Variants of an antibody Fv against E. coli tRNA adenosine deaminase

The starting design was an antibody Fv set against the deaminase domain of tRNA-specific adenosine deaminase from Escherichia coli O6:H1. All structures and outcomes here are computed predictions, not verified by measurement.

Target sequence: FSHEYWMRHAMTLAKRAWDEREVPVGAVLVHNNRVIGEGWNRPIGRHDPTAHAEIMALRQGGLVMQNYRLIDATLYVTLEPCVMCAGAMIHSRIGRVVFGARDAKTGAAGSL

Starting design: VH: QVQLVQSGAEVKKPGASVKVSCKAFGYTFTGYNIHWVRQAPGQGLEWVGWIEPEDGETNYAQKFQGRVTMTRDTSISTAYMELSRLRSDDTAVYYCARAIGPLTPLDIWGQGTMVTVSS VL: DIQMTQSPSSVSASVGDRVTIACRASESIYEFLNWYQQRPGKAPQLLIYAASNLESGVPSRFSGSGSGTDFTLTINSLQPEDFATYYCQQNSKEPLTFGGGTKLEIK

Structure prediction before any mutation:
Amino acid sequence: FSHEYWMRHAMTLAKRAWDEREVPVGAVLVHNNRVIGEGWNRPIGRHDPTAHAEIMALRQGGLVMQNYRLIDATLYVTLEPCVMCAGAMIHSRIGRVVFGARDAKTGAAGSL
Amino acid sequence: QVQLVQSGAEVKKPGASVKVSCKAFGYTFTGYNIHWVRQAPGQGLEWVGWIEPEDGETNYAQKFQGRVTMTRDTSISTAYMELSRLRSDDTAVYYCARAIGPLTPLDIWGQGTMVTVSS
Amino acid sequence: DIQMTQSPSSVSASVGDRVTIACRASESIYEFLNWYQQRPGKAPQLLIYAASNLESGVPSRFSGSGSGTDFTLTINSLQPEDFATYYCQQNSKEPLTFGGGTKLEIK
């Protein structure tokens, strides 16, 4: 598996967010070459300002792993995470973040 | 032990509805999507749609849009698929299957529920 | 919708044989292809995901290869329990679609 493979998966989820009239962000959480969490941006449709692709993927990963610490997992996201999502990544102890584009307006992954 | 256990066989007349249940065991039900796949006698597999149990979000194949309703009861870890206005070509085994999400493999399958539609 | 075409539709083989099953997608699905085994009267079971990765507990005599539009399932040294129908399935986009199946019969 390559970063391009997992990022391509994240991009299919971003397209889903686009089709639902959301900001088109997708995320895939990977552990041992398996998806343990998927997320696409849904704050408008969910009426939840925290329903970002990254948060949804991390929450699912916690349920799948039965652990709030997601050690050795990699999060792939199509856009640079904001401050909220970067904080969630720290709390979840994920091993790596790979993102497709830096968001100069809201991006925080570089300052972590 | 991770498994999906479905309700028993159904015989229906054309124009009726059927509701199939799929009970999950051995994993966190709200952590995974449930997909529904059917197989007509002697035929291949056809995707019907999925439900996300945490929030009840669904997506249906266009062929079934307007006739299928997928629901769940998270208190008993059970997903449901209801198909209305049944026709003879809806005769099939209906499977539920688990996946992480919409675009991940179907890793655990229920035993299947035979639905027979005959006049 | 992405059409999935399997060939052959059936194959007769003997225990110990090597069998190859082909699957073709109507557009590129990259590596987003899964293989399922269905024994007579049973539900399908996941065999291979992401074109070439064996699901846990699947014997090493099974292998998958391919990317883009052309994919292959290979069974080396066929065993009695391998006589079943095999389905490919794409998960590149919705609706999820399956190949028509390949029935593997004992010769």
């Amino acid at each position: 598996f390559s970063h391009e493979y997992w990022m391509r998966h994240a991009m299919t989820l971003a397209k889903r967010a686009w089709d639902e009239r959301e900001v088109p962000v997708g995320a895939v959480l990977v552990h041992n070459n398996r998806v343990i969490g998927e997320g696409w941006n849904r704050p408008i449709g969910r009426h939840d300002p925290t329903a970002h692709a990254e948060i949804m993927a991390l929450r699912q990963g916690g349920l799948v792993m039965q652990n709030y610490r997601l050690i050795d997992a990699t999060l792939y996201v199509t856009l640079e995470p904001c401050v909220m999502c970067a904080g969630a990544m720290i709390h979840s102890r994920i091993g790596r973040v790979v993102f497709g584009a830096r968001d100069a307006k809201t991006g925080a992954a570089g300052s972590l | 032990q991770v498994q999906l256990v479905q309700s028993g066989a159904e015989v229906k007349k054309p124009g009726a509805s059927v509701k199939v249940s799929c009970k999950a065991f051995g994993y966190t039900f709200t952590g995974y999507n449930i997909h529904w796949v059917r197989q007509a006698p002697g035929q291949g597999l056809e995707w019907v749609g999925w439900i996300e149990p945490e929030d009840g979000e669904t997506n249906y194949a266009q062929k079934f849009q307007g006739r299928v309703t997928m629901t769940r009861d998270t208190s008993i870890s059970t997903a449901y698929m209801e198909l209305s206005r049944l026709r003879s070509d809806d005769t099939a085994v209906y499977y539920c299957a688990r996946a992480i999400g919409p675009l991940t493999p179907l890793d655990i399958w229920g035993q299947g529920t035979m639905v027979t539609v005959s006049s | 919708d992405i059409q999935m075409t399997q060939s052959p539709s059936s194959v007769s083989a003997s225990v110990g044989d090597r069998v190859t099953i082909a699957c073709r997608a109507s557009e590129s699905i990259y590596e987003f292809l899964n293989w399922y085994q269905q024994r007579p009267g049973k539900a399908p079971q996941l065999l291979i995901y992401a074109a070439s990765n064996l699901e846990s507990g699947v014997p090493s005599r099974f292998s998958g290869s391919g990317s883009g539009t052309d994919f292959t399932l290979t069974i080396n040294s066929l065993q009695p329990e391998d006589f079943a129908t095999y389905y490919c399935q794409q998960n590149s986009k919705e609706p999820l679609t399956f190949g028509g199946g390949t029935k593997l019969e004992i010769k």

Residues are numbered sequentially along each chain, not by an antibody scheme. Heavy-chain CDR-H3 lay across the target strand running from V35 to W40. CDR-H1 met the helix carrying target Q60, L63 and V64, while acidic residues in CDR-H2 paired with target R16, R42 and R46. The light chain covered target F1, Y5, R8 and H9 and formed salt bridges with target R16 and R34. Each candidate was built from the best design so far, the incumbent, and compared with it.

Heavy-chain P102L and L103P together made predicted binding much weaker. Heavy-chain P102 had rested against target W40, and L103 had grazed target H9, T12 and E38. The candidate could not be placed reliably. Moving a backbone-constraining proline along the loop may have reshaped it, but neither substitution can be blamed alone.

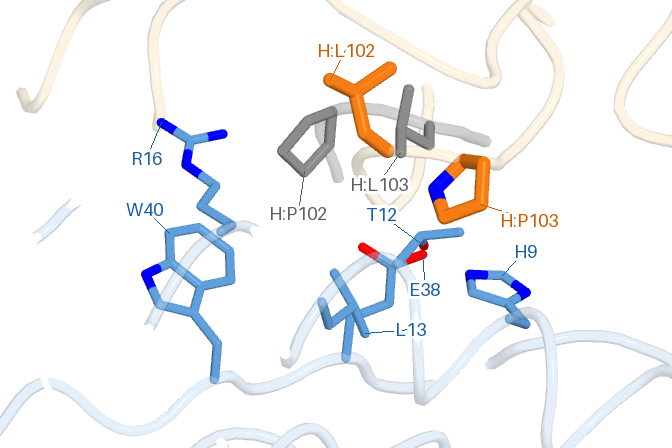
Heavy-chain P102L and L103P near target H9, E38 and W40, with old side chains in gray, new ones in orange and target residues in blue. Here and below, any dashes link polar atoms that lie close in one sampled model; the description keeps to bonds found in a majority of the models.

For heavy-chain Y32W, the model expected binding to hold about level. Tyrosine and tryptophan both leaned on target V64, so the larger ring apparently found nothing more to do. The incumbent kept its tyrosine.

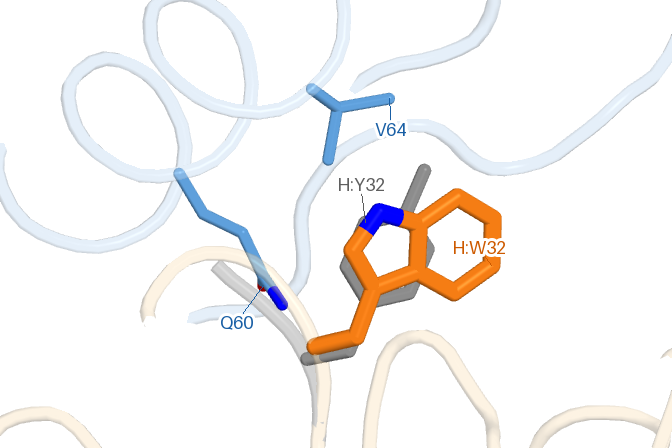
Heavy-chain Y32W beside target Q60 and V64.

The binder was altered by heavy-chain I100P and L103H, and its predicted grip loosened greatly. Heavy-chain I100 had nestled against target V35, I36, G37 and V64, with a backbone hydrogen bond to target Q60, whereas L103 made only glancing contact. No dependable pose emerged, and this pair alone could not show which substitution was responsible.

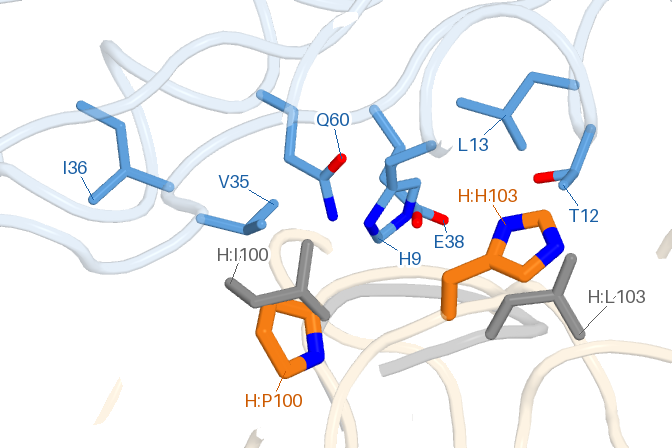
Heavy-chain I100P and L103H, laid onto the earlier design's pose, near target H9, T12, V35 and Q60.

Carrying heavy-chain I100P alone, the candidate was probably a far weaker binder than the incumbent. Again it had no trustworthy placement, so this substitution was enough to do the damage. Proline lacks both isoleucine's reach and a backbone NH, which plausibly cost the packing around target V35 and the hydrogen bond to target Q60.

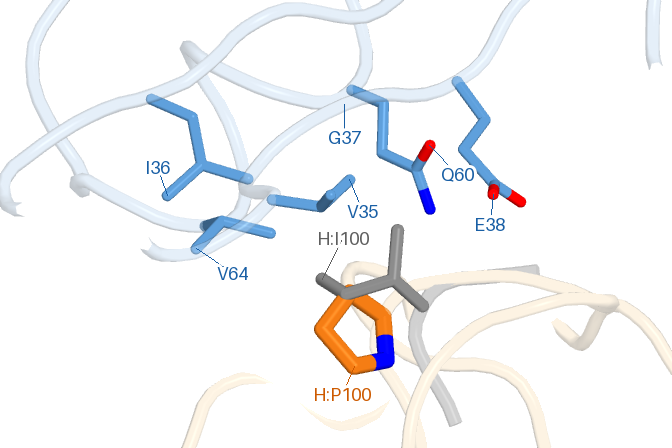
Heavy-chain I100P among target V35, I36, G37, Q60 and V64.

The model's call for heavy-chain L103H alone was that binding went up. Where leucine had only brushed the surface, histidine settled against target H9, T12 and L13 and gained a backbone hydrogen bond with target E38. A flat, polar ring seemed to suit this partly polar patch. Contact with target R16 passed from heavy-chain W50 to heavy-chain P102, and light-chain F32 left target Y5. Heavy-chain E57 also no longer sat close to the like charge of target E20. This candidate became the incumbent.

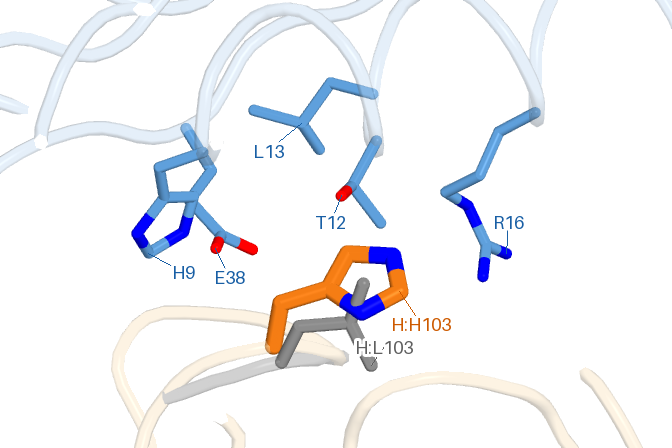
Heavy-chain L103H with target H9, T12, L13, R16 and E38.

For the heavy-chain D55I variant, the computed strength of binding grew. Aspartate had both touched target R46 and formed a salt bridge with it, while isoleucine kept only the packing. Arginine has a hydrocarbon stem beneath its charged tip, which may favor a nonpolar neighbor. Heavy-chain H103 traded its backbone hydrogen bond with target E38 for a hydrogen bond to target R16. Although heavy-chain E52 lost its salt bridge to target R42 and heavy-chain E57 again approached target E20, D55I was carried forward.

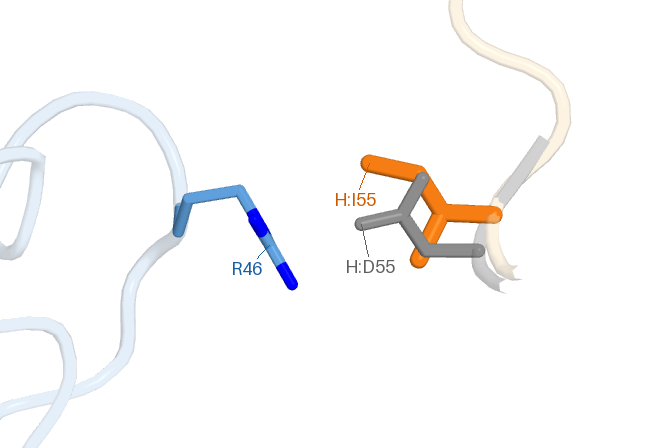
Heavy-chain D55I next to target R46.

Heavy-chain G101N with light-chain E94R made modelled binding much weaker. The glycine had skimmed target E38, and the glutamate had formed a salt bridge with target R16. With no reliable pose, the cause was uncertain: asparagine might have crowded the loop, and arginine might have repelled target R16.

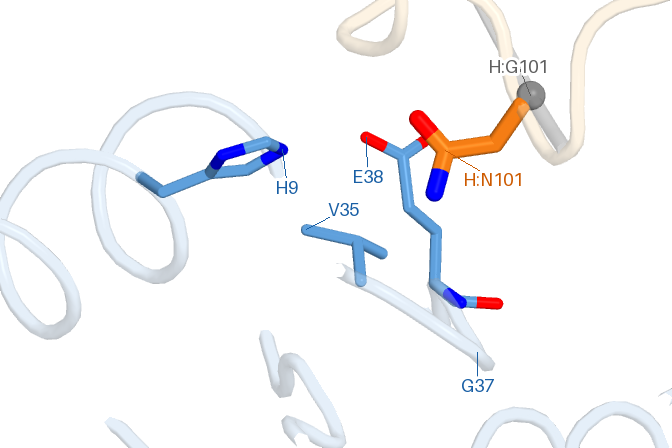
Heavy-chain G101N, laid onto the earlier design's pose, near target H9, V35, G37 and E38.

For heavy-chain H103G with light-chain E31R, the model expected binding to fall steeply. The histidine had engaged target H9, T12, L13 and R16, while the glutamate had touched target Y5 and paired with target R8. Neither replacement held a lasting contact. The pose shifted, taking heavy-chain I100 off target V64 and heavy-chain P102 off target R16 and W40. The missing ring, the reversed charge or both could have been responsible.

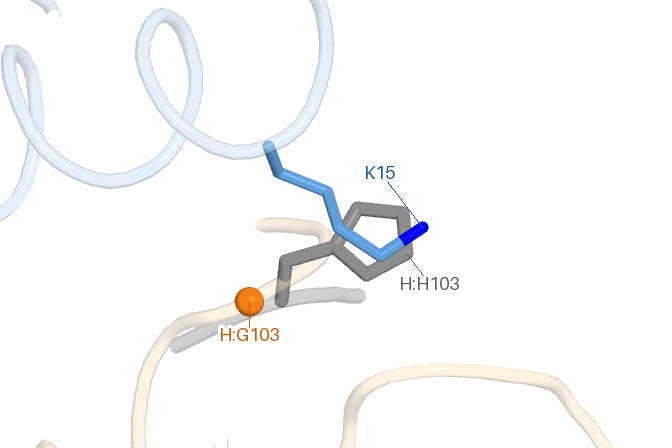
Heavy-chain H103G near target K15, with the old binder laid onto the new pose.

Heavy-chain T28N and N59W altered the binder but left its predicted grip much as it was. Like threonine, asparagine lay against target L63 and Q66 and hydrogen-bonded to the L63 backbone, though it lost the hydrogen bond to Q66. Heavy-chain N59 had scarcely reached target R16, and tryptophan found no consistent partner. Neither substitution was kept.

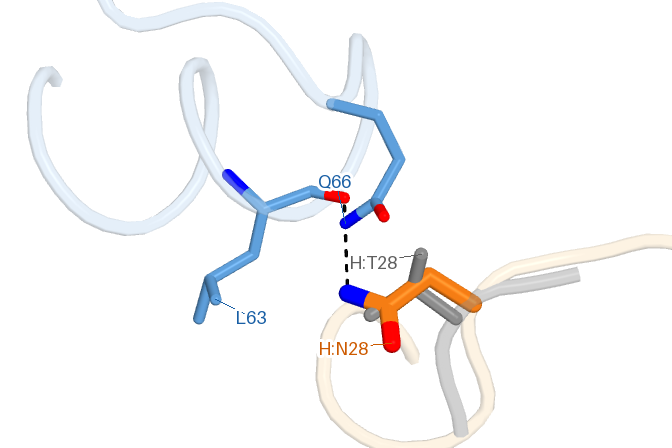
Heavy-chain T28N beside target L63 and Q66.

Carrying heavy-chain G31S, the candidate was probably a weaker binder than the incumbent. Serine preserved the backbone hydrogen bond to target Q60 and added contact with target L63 and V64, but heavy-chain T28 lost its hydrogen bond to the target L63 backbone. Even a small side chain may have nudged this loop out of position on the helix.

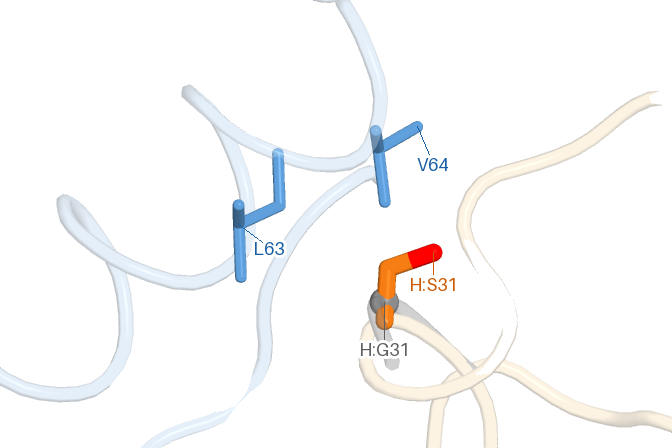
Heavy-chain G31S with target L63 and V64.

The prediction for heavy-chain G101E was that binding went sharply down. Glycine had made only faint contact with target E38, and the candidate had no convincing pose. Glutamate would bring bulk and a like charge toward that residue. A need for glycine's small size or flexibility would fit both this result and the earlier pair containing G101N.

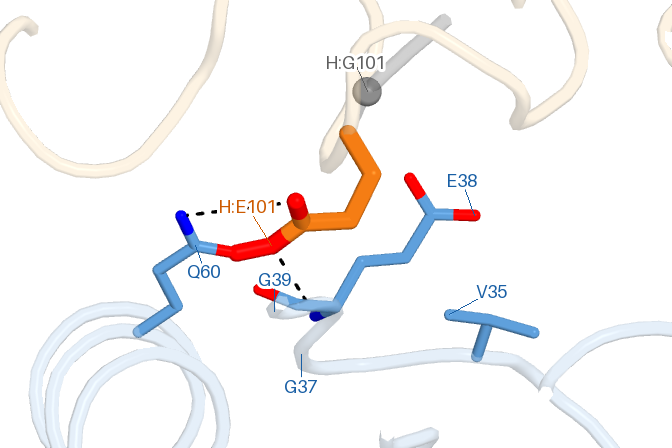
Heavy-chain G101E near target V35, G37, E38, G39 and Q60.

For the heavy-chain P102W variant, the predicted strength of binding shrank. Proline had fitted against target R16 and W40, whereas tryptophan merely grazed target R16 and E38. Heavy-chain H103 lost its hold on target R16, and heavy-chain T104 left target E38. A new hydrogen bond from heavy-chain H103 to target T12, and contact between light-chain A50 and target F1, did not compensate. The compact proline probably helped position its neighbors.

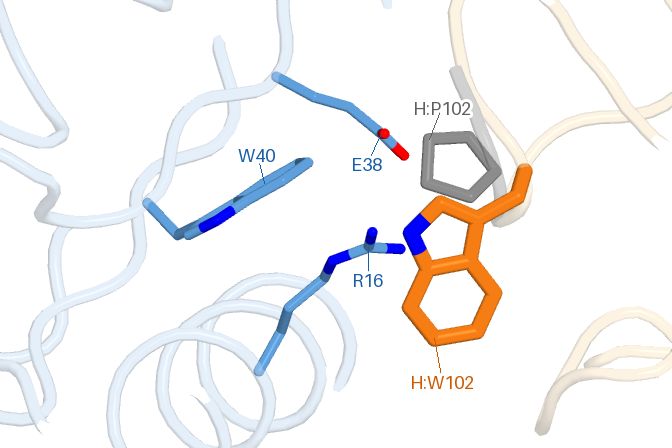
Heavy-chain P102W among target R16, E38 and W40.

Heavy-chain I55S made computed binding far weaker. Serine hardly reached target R46, where isoleucine had packed, and heavy-chain H103 lost its hydrogen bond to target R16. New salt bridges appeared, from heavy-chain E52 to target R42 and R46 and from heavy-chain E57 to target R46. Together with D55I, this suggested that nonpolar packing was worth more here than extra charge pairs.

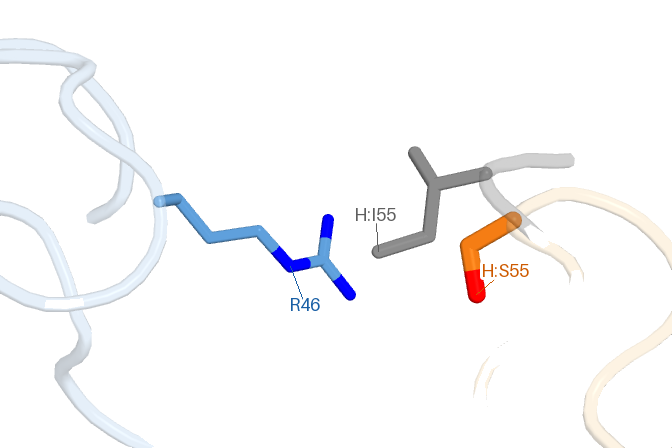
Heavy-chain I55S next to target R46.

For heavy-chain I100R, the model expected binding to fall a long way. Isoleucine had occupied the largely nonpolar patch of target V35, I36, G37 and V64, and the arginine candidate could not be positioned with confidence. Burying a long, charged side chain there was probably costly. Like proline, it seemed unable to reproduce isoleucine's fit.

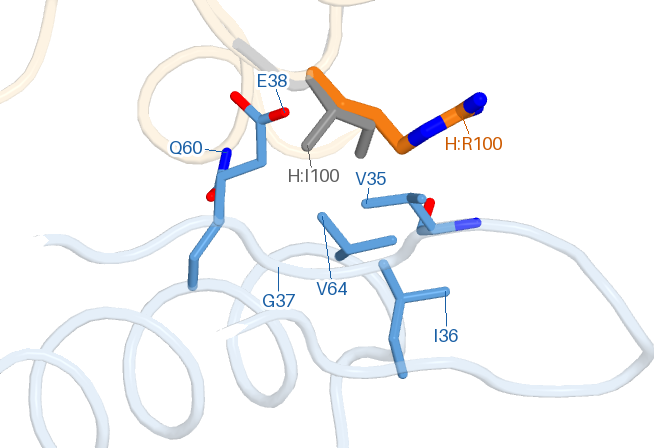
Heavy-chain I100R, laid onto the earlier design's pose, among target V35, I36, G37, Q60 and V64.

The binder was altered by heavy-chain E52M and light-chain S92R, and its modelled grip tightened. The glutamate had no stable partner in the incumbent, while methionine lay against target W40, a natural match for a flexible nonpolar side chain. Heavy-chain H103 also gained contact with target E38. Light-chain R92, like the serine before it, only brushed target T12. The contacts pointed toward methionine, but no candidate separated the substitutions. Both went into the new incumbent.

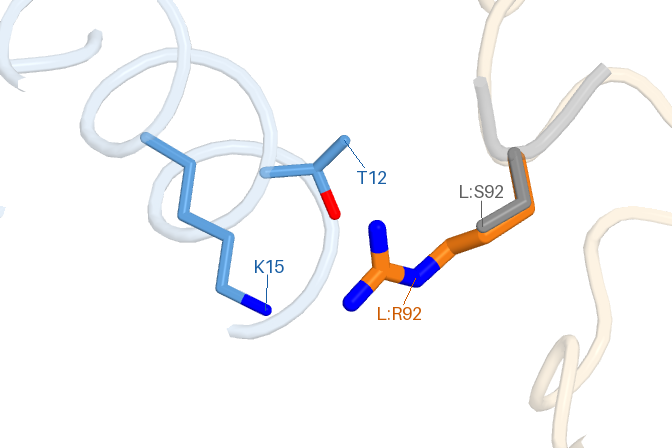
Light-chain S92R near target T12 and K15.

Carrying heavy-chain G31Y, the candidate was predicted to be a far weaker binder than the incumbent. Tyrosine retained the backbone hydrogen bond to target Q60 and leaned on target L63. However, heavy-chain T28 lost both its packing and its hydrogen bond with target L63, and heavy-chain I100 came off target V35. As with serine, added bulk seemed to displace neighboring contacts, this time more severely.

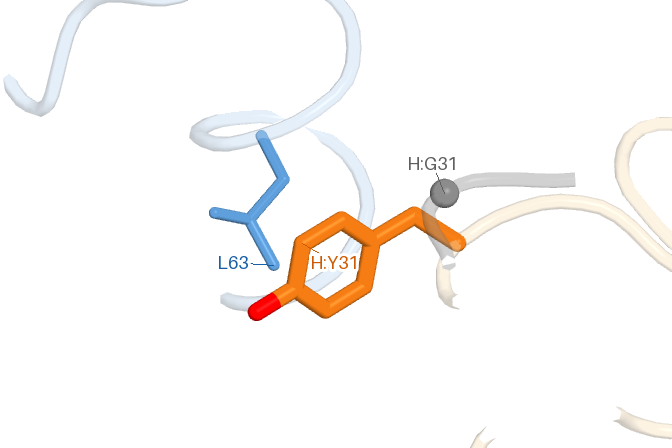
Heavy-chain G31Y beside target L63.

The best design overall carried heavy-chain E52M, D55I and L103H with light-chain S92R. It ranked far above the start, and its interface was predicted with confidence.

Final design: VH: QVQLVQSGAEVKKPGASVKVSCKAFGYTFTGYNIHWVRQAPGQGLEWVGWIMPEIGETNYAQKFQGRVTMTRDTSISTAYMELSRLRSDDTAVYYCARAIGPHTPLDIWGQGTMVTVSS VL: DIQMTQSPSSVSASVGDRVTIACRASESIYEFLNWYQQRPGKAPQLLIYAASNLESGVPSRFSGSGSGTDFTLTINSLQPEDFATYYCQQNRKEPLTFGGGTKLEIK

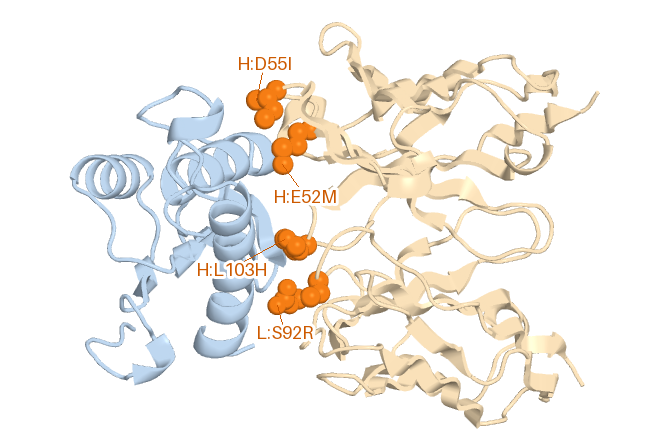
The whole final complex, with the target in pale blue, the binder in pale orange and side chains that differ from the start as orange spheres.

The predictions favored a closely fitted heavy-chain CDR-H3: branched, nonpolar I100 on the patch around target V35 and V64, glycine at 101, compact P102 against target R16 and W40, and the polar ring of H103 against target H9, T12 and L13. In CDR-H2 they favored nonpolar side chains, with heavy-chain I55 on target R46 and, less certainly, heavy-chain M52 on target W40. Heavy-chain position 31 did best as glycine, while position 32 accepted tyrosine or tryptophan.

The predictions argued against adding side chains at heavy-chain G31 or G101, putting proline or arginine at heavy-chain 100, enlarging heavy-chain P102, or shrinking heavy-chain I55 to serine. Keeping light-chain E31 and E94 acidic opposite target R8 and R16 also looked prudent, although their charges were only ever reversed alongside another substitution.